Side-chain swaps in a minibinder against a putative Se/S carrier protein-like domain

The starting design is a 94-residue minibinder with three helices. It lays its second and third helices against strands, loops and a neighbouring helix of the target, a putative Se/S carrier protein-like domain-containing protein from a hydrothermal vent metagenome. Every structure and outcome described here comes from computational prediction, and none has been measured in a laboratory.

Target sequence, which may be one domain of the protein: MMSKKFIVVFISTHETMKAERAFKEGGVKVRTTTRPRTIDSNCQLALTFKDDELDKIVAITKKQSLSGAGFFRQGEGGLWERLDIP

Starting design: SNIPTWDEFDAMLADLQAMLKRLQRMVKRVRSPRARRYFKAQIAAMKIRVQRLAEWIEDNEGSDDLEEMADYAESFYELGDNMRYLARELRANQ

The two are predicted to dock like this:
């Protein structure tokens, strides 16, 4: 059984790379991926991670003021479910 | 399952690098400026992804962290599929 796949999308490539650095410096495992076409964004990059990293990623995103983040969980049929992150 | 060896990761990286160069050449032949801009943006993102995979290999070669290796194998496969799809789109726009 595969772990649930998550992505976070930012408003730009620059913001995505800034976020990637912050996550890695915080010890969080992330990988680059291509933004799914079903997710509306100007950025073609996204960061993928496993469910056990979600809380850390949300915390770091807030701490570093990485605004504009959209969080999604992989659903069925190639669809992505947007997460309501406060 | 079939987690790639480090020699296989090296080979996959070389294949991705070669496909990236091919995509960069193909985009020059796209006649529509709007289409060319779209394809260039996709290729630029793929270039960053290739760079990150290369860095991962360099930093982790020889590791026996099978779970991480399986996760990255998926990333190599996904990027390869994305590149092959983009190549098909590029051919349709030449």
């Amino acid at each position: 059984m595969m772990s649930k796949k998550f992505i976070v999308v930012f408003i730009s490539t620059h913001e995505t790379m800034k976020a990637e650095r912050a996550f890695k410096e915080g010890g969080v495992k992330v990988r680059t991926t291509t933004r799914p076409r079903t997710i509306d964004s100007n950025c073609q990059l996204a960061l993928t991670f496993k469910d056990d990293e979600l809380d850390k990623i949300v915390a770091i995103t807030k701490k570093q003021s990485l605004s504009g983040a959209g969080f999604f969980r992989q659903g069925e049929g190639g669809l992505w479910e947007r997460l309501d992150i406060p | 399952s079939n987690i790639p060896t480090w020699d296989e990761f090296d080979a996959m990286l070389a294949d991705l690098q070669a496909m990236l160069k091919r995509l960069q050449r193909m985009v020059k032949r796209v006649r529509s400026p709007r289409a060319r801009r779209y394809f260039k943006a996709q290729i630029a993102a793929m270039k960053i992804r290739v760079q990150r995979l290369a860095e991962w290999i360099e930093d982790n070669e020889g590791s026996d962290d099978l779970e991480e290796m399986a996760d990255y194998a998926e990333s190599f496969y996904e990027l390869g599929d994305n590149m092959r799809y983009l190549a098909r789109e590029l051919r349709a726009n030449q």

On the binder's second helix, Gln42 meets the target's Gln44, while Ala45 and Ile48 rest on the target's Leu45. The binder's Arg49 lies along the target strand running from Thr32 to Thr34, and its Arg52 reaches the target's Glu20. The third helix faces a largely basic surface, made up of the target's Lys5, Arg31, Arg37 and Lys50. Each variant is built on the running best, initially this design, and compared with it.

The first variant is Met46Phe, on the binder's second helix, where the methionine has no steady contact with the target. Carrying this swap, the binder is predicted to form a stronger interaction than the starting design does. The phenylalanine only grazes the target's Thr34, so direct contact explains little, though a rigid ring may fill the space beside that strand better than a flexible methionine. Phe46 is carried forward.

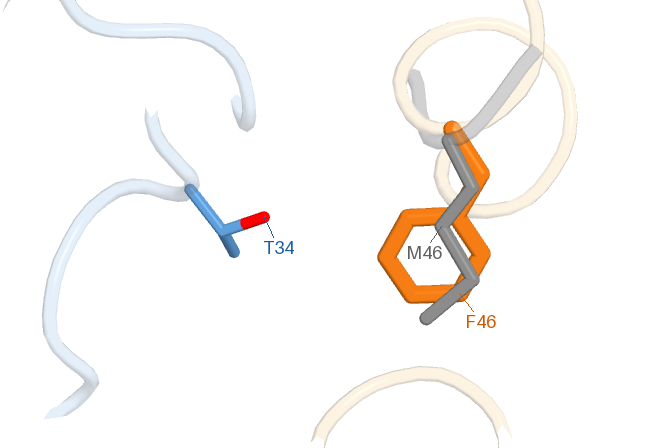
Met46Phe beside the target's Thr34, with the old side chain in gray, the new one in orange and target residues in blue. The close-ups each come from a single predicted structure, whose polar contacts are dashed; the text counts only contacts that most of the models share.

Glu78Asn changes a third-helix residue that, in the running best, hydrogen-bonds to the target's Thr33. Provided this swap is present, the binder's hold is expected to loosen sharply. The shorter, neutral asparagine just brushes the target's Thr33 and Thr34. Elsewhere, the binder's Ala45, Arg49 and Glu89 lose contact with the target's Gln44, Thr32 and Arg37, respectively. Glutamate's reach and charge probably help seat the whole helix, and Glu78 stays.

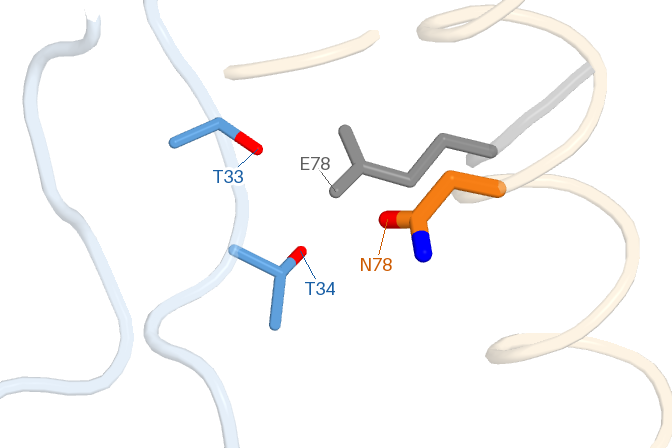
Glu78Asn with the target's Thr33 and Thr34.

Farther along the third helix, Glu89Phe replaces a residue that forms a salt bridge with the target's Arg37. With this swap, the modelled association seems to deteriorate. An aromatic ring can stack against an arginine, but this one hardly meets it, so the charge pair appears to be lost with little in return. Glu89 is retained.

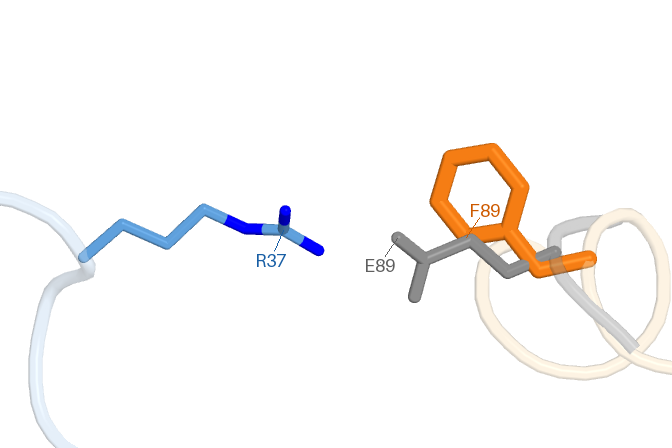
Glu89Phe with the target's Arg37.

Arg49Lys alters the second-helix residue that lies against the target's Thr32, Thr33 and Leu45 and hydrogen-bonds to its Thr34. Carrying lysine here, the binder has a far weaker predicted interaction than the running best. The variant cannot be placed on the target reliably, so its contacts are unknown. Because the positive charge is preserved, the likely requirement is arginine's length and its flat guanidinium group, which can both lie against a surface and donate hydrogen bonds. Arg49 remains.

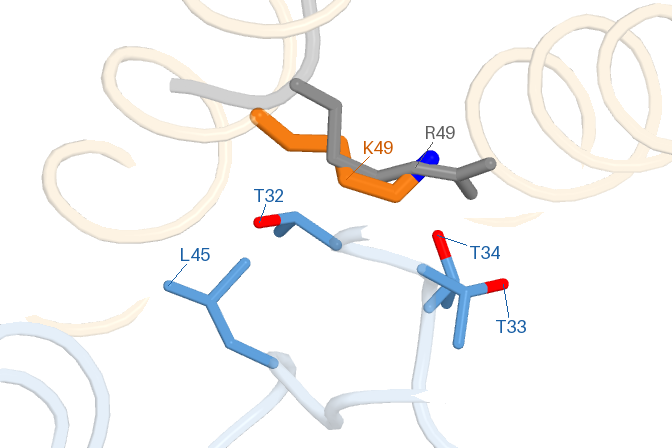
Arg49Lys with the target's Thr32, Thr33, Thr34 and Leu45.

One helical turn on, Arg52Ser replaces a binder residue that rests against the target's Glu20 and Thr32. The arginine forms a salt bridge with that glutamate, while sitting close to the like charge of the target's Lys24. Provided serine is present, the predicted hold loosens greatly. No dependable binding arrangement emerges. Serine is presumably too short to reach either partner, and any relief from repulsion does not make up for that. The swap is dropped.

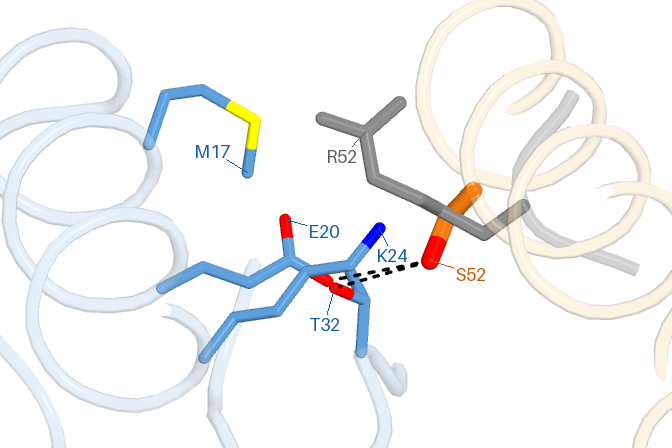
Arg52Ser with the target's Met17, Glu20, Lys24 and Thr32.

Arg52Lys revisits the same arginine, with its contacts to the target's Glu20 and Thr32. With lysine, the computed association seems to deteriorate, though less than with serine. The salt bridge and close contact with the target's Glu20 survive, but both this residue and the binder's Arg49 lose the target's Thr32. Together, these variants suggest that a long, positive side chain does part of the job, and that arginine's broader tip adds the fit against the strand. Arg52 is kept.

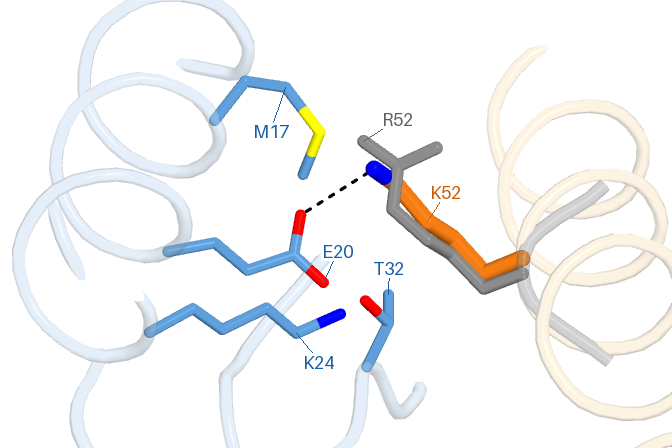
Arg52Lys with the target's Met17, Glu20, Lys24 and Thr32.

Asp71Glu lengthens a third-helix residue that forms a salt bridge with the target's Lys50 and a backbone hydrogen bond with its Arg31. Carrying this swap, the binder is predicted to interact much more weakly than the running best. The glutamate forms salt bridges with both target residues, so the contacts alone do not explain the drop. The backbone hydrogen bond is gone, however, and the extra methylene may disturb a close fit. Asp71 stays in place.

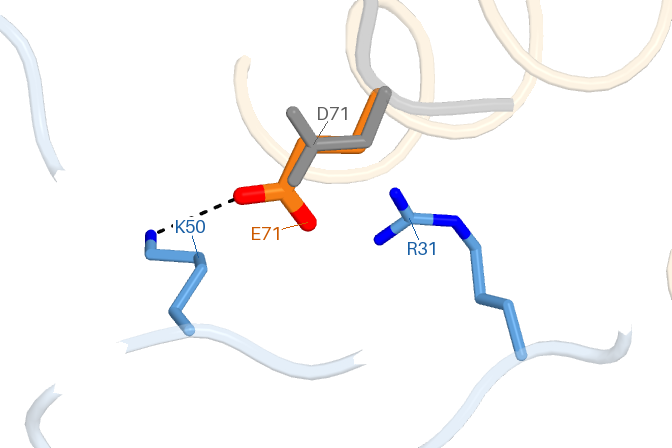
Asp71Glu with the target's Arg31 and Lys50.

Ser75Asp sits a turn farther along the binder's third helix, where serine hydrogen-bonds to the target's Arg31. Provided aspartate is present, the hold is expected to tighten. The hydrogen bond becomes a salt bridge with the same arginine. The gain plausibly comes from adding a complementary charge on a side chain still short enough for the site. Asp75 joins Phe46 in the running best.

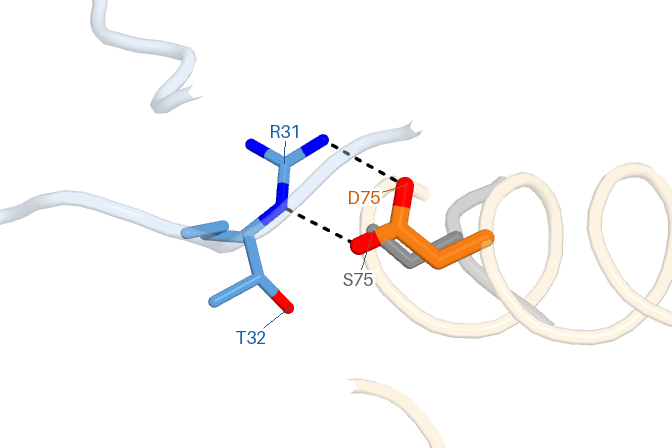
Ser75Asp with the target's Arg31 and Thr32.

Asp75His then replaces that aspartate, the partner of the target's Arg31. With histidine, the predicted association seems to deteriorate severely. The prediction does not settle on a trustworthy placement for the binder. Histidine is bulkier than either serine or aspartate and lacks the negative charge, so the results at this position fit a preference for a small, ideally acidic residue. Asp75 is retained.

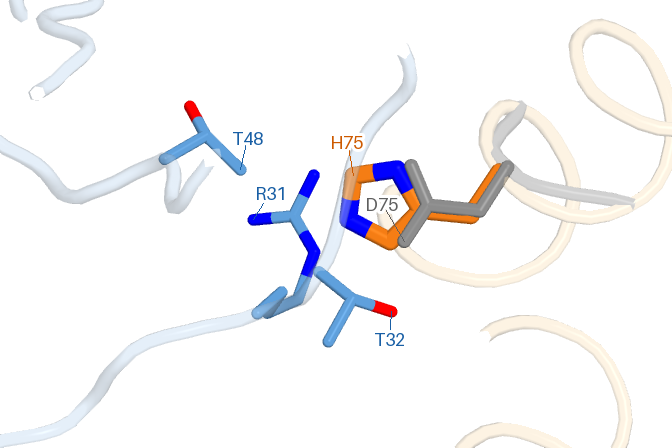
Asp75His, with the variant laid onto the earlier design's pose, beside the target's Arg31, Thr32 and Thr48.

The next variant combines Arg49Glu, Arg52Tyr and Glu89Ile. The binder's two arginines contact the target's threonine strand, Leu45 and Glu20 between them, and its Glu89 pairs with the target's Arg37. Carrying all three swaps, the binder forms a far weaker modelled interaction than the running best. Glu49 still touches the target's Thr33 and hydrogen-bonds to Thr34, including its backbone. Tyr52 keeps only the target's Thr32, and Ile89 has no lasting contact. The binder's Phe46 settles onto the target's Thr34, but its Gln42 and Asn82 lose contacts. The missing salt bridges to the target's Glu20 and Arg37 probably matter, although the loss cannot be divided among the swaps. None is carried forward.

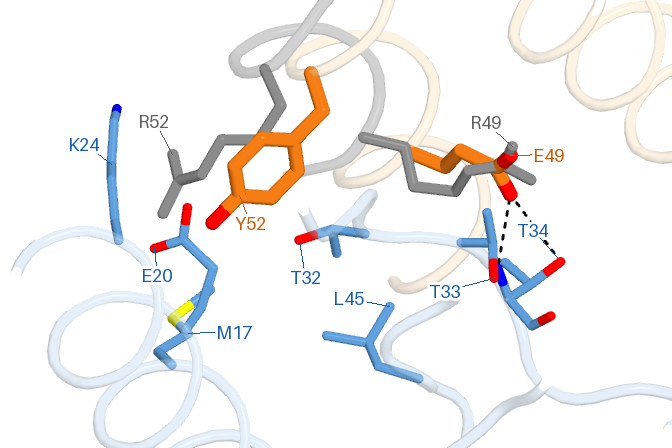
Arg49Glu and Arg52Tyr with the target's Glu20, Thr32, Thr33, Thr34 and Leu45.

Tyr72Asp changes a third-helix residue whose side chain lies against the target's Arg31. Provided this swap is present, the computed hold loosens drastically. The binder's position becomes too uncertain for contacts to be read. Although an acid helps at position 75, the same arginine seems to need a broad surface to lie against here, and another carboxylate near the binder's Asp71 and Asp75 may crowd like charges. Tyr72 remains.

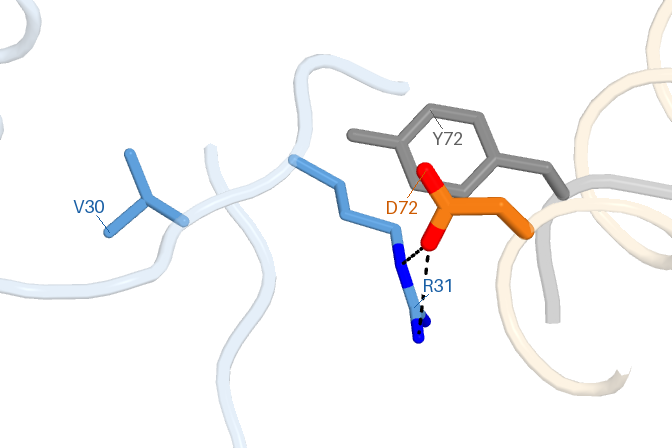
Tyr72Asp with the target's Val30 and Arg31.

Asp10Glu is on the binder's first helix, at a position with no regular target contact. With this swap, the predicted association seems to hold. The glutamate also stays clear of the target, as might be expected of a conservative change away from the interface. A hydrogen bond appears between the binder's Tyr38 and the target's Arg37 without an evident benefit, and the running best is unchanged.

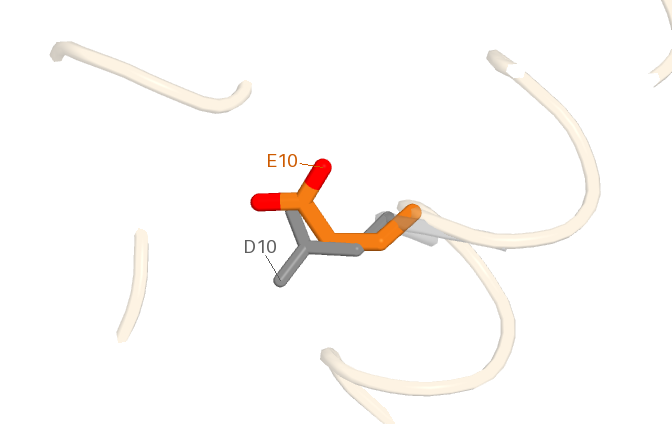
Asp10Glu, with no target residue close enough to be drawn.

Leu90Ile lies near the end of the binder's third helix, where leucine does not engage the target. Carrying isoleucine, the binder is predicted to roughly match the running best. The new residue makes no steady contact either, which probably explains the tolerance. The binder's Tyr38 again bonds to the target's Arg37, while its Arg49 loses the target's Leu45. The swap is not adopted.

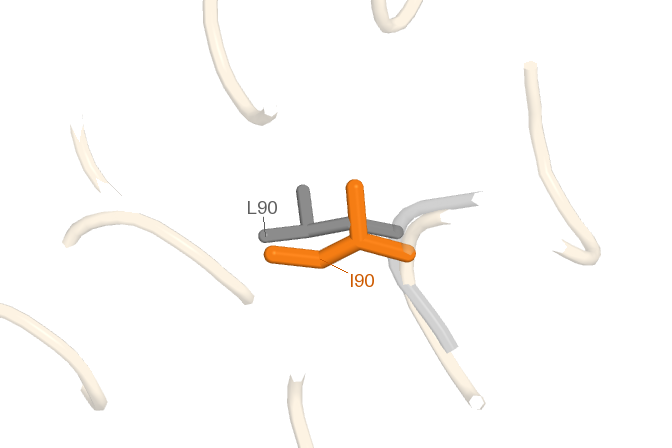
Leu90Ile, with no target residue near enough to show.

Arg36Lys, on the binder's second helix, comes together with Leu66Glu and Leu79Ala on the third. None of the original residues touches the target consistently. Provided all three swaps are present, the hold is predicted to tighten. The replacements are also out of steady contact, but the interface adjusts. The binder's Phe46 now rests on the target's Thr34, and its Arg49 gains a hydrogen bond to the target's Thr33. Arg49 also leaves the target's Leu45, and the binder's Asn82 loses its bond to the target's Thr34. An indirect change in how the helices sit is plausible, but no single swap can be credited. All three enter the running best.

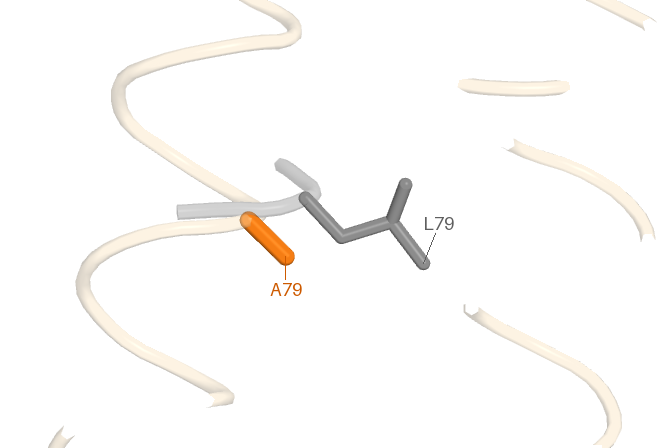
Leu79Ala, with no target residue within drawing range.

Another variant combines Ala11Glu, Tyr38Arg and Leu90Ile, one on each binder helix. Only the tyrosine meets the target, lightly brushing its Arg37 and Gln44. With these swaps, the modelled association seems to hold. None of the new residues makes a steady contact, which suggests that the tyrosine's light touch contributes little. The running best stands.

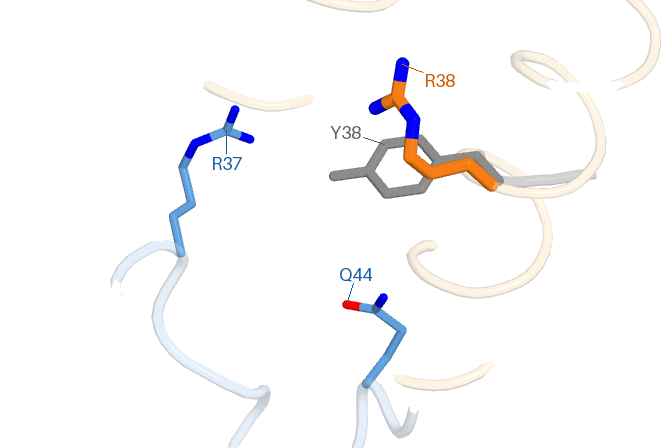
Tyr38Arg with the target's Arg37 and Gln44.

Ala41Arg changes a second-helix residue that only skims the target's Gln44. Carrying arginine, the binder forms a predicted interaction about equal to that of the running best. The much longer side chain still only skims that glutamine, although the binder's Gln42 gains a hydrogen bond to it. This edge of the interface seems to offer room but little to grip, and Ala41 is kept.

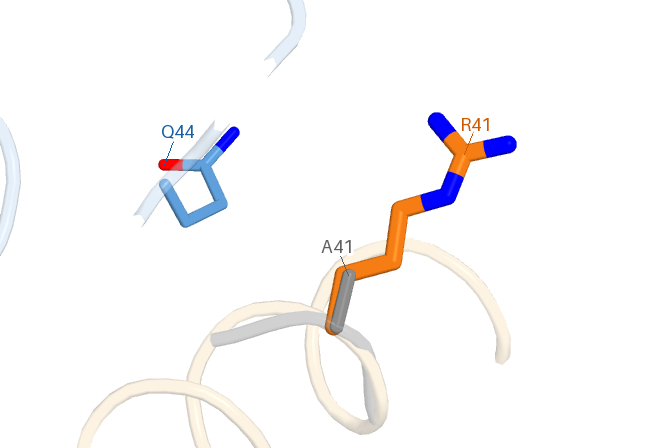
Ala41Arg with the target's Gln44.

Leu86Ala shortens a third-helix residue that has no persistent target contact. Provided this swap is present, the binder's hold is expected to stay about the same. Alanine makes no contact either, so the leucine's bulk appears unnecessary for the modelled interface. With no gain, the swap is left out.

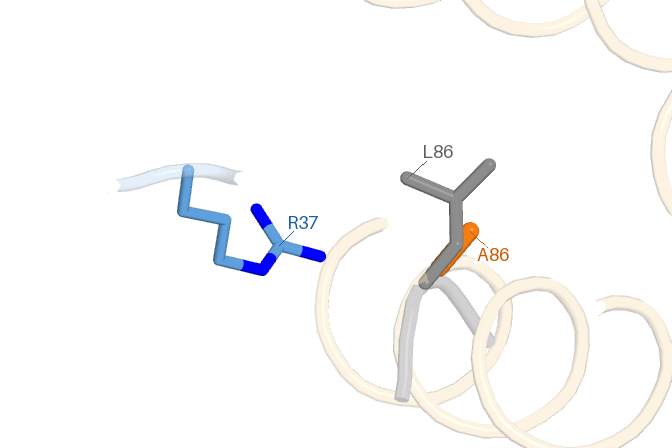
Leu86Ala with the target's Arg37.

Ala45Gly, Arg49Tyr and Glu67Lys are made together. In the running best, Ala45 rests on the target's Gln44 and Leu45, Arg49 lies against and hydrogen-bonds to its Thr33 and Thr34, and Glu67 pairs with its Lys50. With these swaps, the predicted association seems to deteriorate sharply. The binder shifts on the target. Gly45 only grazes the target's Thr13, Gln44 and Leu45, and Lys67 puts a like charge beside the target's Lys50. Tyr49 covers the target's threonines and Leu45 and bonds to Thr33. The binder's Gln42 and Phe46 make new contacts around the target's Gln44, but Phe46, Arg52 and Asp71 lose close contact with the target's Thr34, Glu20 and Arg31, respectively. Charge repulsion, glycine's flexibility and tyrosine's bulk could each contribute, and none of the swaps is kept.

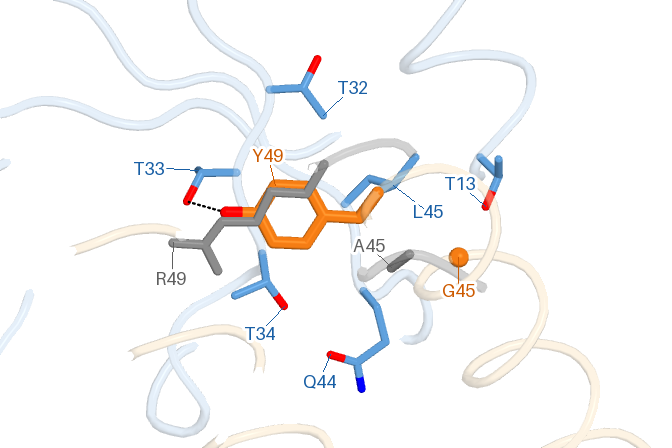
Arg49Tyr and Ala45Gly with the target's Thr13, Thr32, Thr33, Thr34, Gln44 and Leu45.

The best design overall carries Arg36Lys, Met46Phe, Leu66Glu, Ser75Asp and Leu79Ala. It is predicted to bind far better than the starting design, and its interface is modelled with confidence.

Final design: SNIPTWDEFDAMLADLQAMLKRLQRMVKRVRSPRAKRYFKAQIAAFKIRVQRLAEWIEDNEGSDDEEEMADYAEDFYEAGDNMRYLARELRANQ

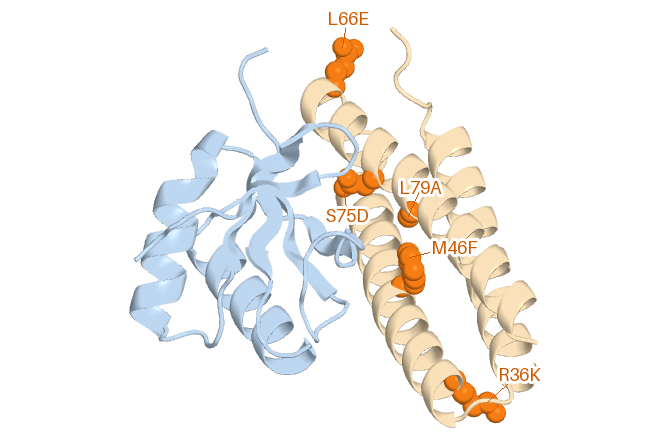
The whole final complex, with the target in pale blue, the binder in pale orange and the side chains that differ from the start as orange spheres.

The predictions favor a binder whose second helix presents arginine at position 49 to the target's Thr33 and Thr34, and at position 52 to its Glu20 and Thr32. Beside these, they favor Phe46 against the target's Thr34. The binder's Ala45 and Ile48 cover the target's Leu45, though neither is tested alone. On the third helix, the preferred surface surrounds the target's Arg31 with short acids at positions 71 and 75 and a tyrosine at 72. In the final model, the binder's Glu67 and Asp71 pair with the target's Lys50, its Glu78 pairs with the target's Lys5, and its Tyr85 and Glu89 meet the target's Arg37.

The predictions argue against replacing either central arginine, even with lysine, and against lengthening Asp71, putting histidine at 75, exchanging Tyr72 for aspartate or removing the acids at 78 and 89. A positive charge facing the target's Lys50 is also suspect, though it appears only in combination. Binder positions 10, 11, 38, 41, 86 and 90 tolerate the swaps tried, while Lys36, Glu66 and Ala79 are favored as a set. At the centre of the interface, the predictions favor matching the length and shape of each side chain as carefully as its charge.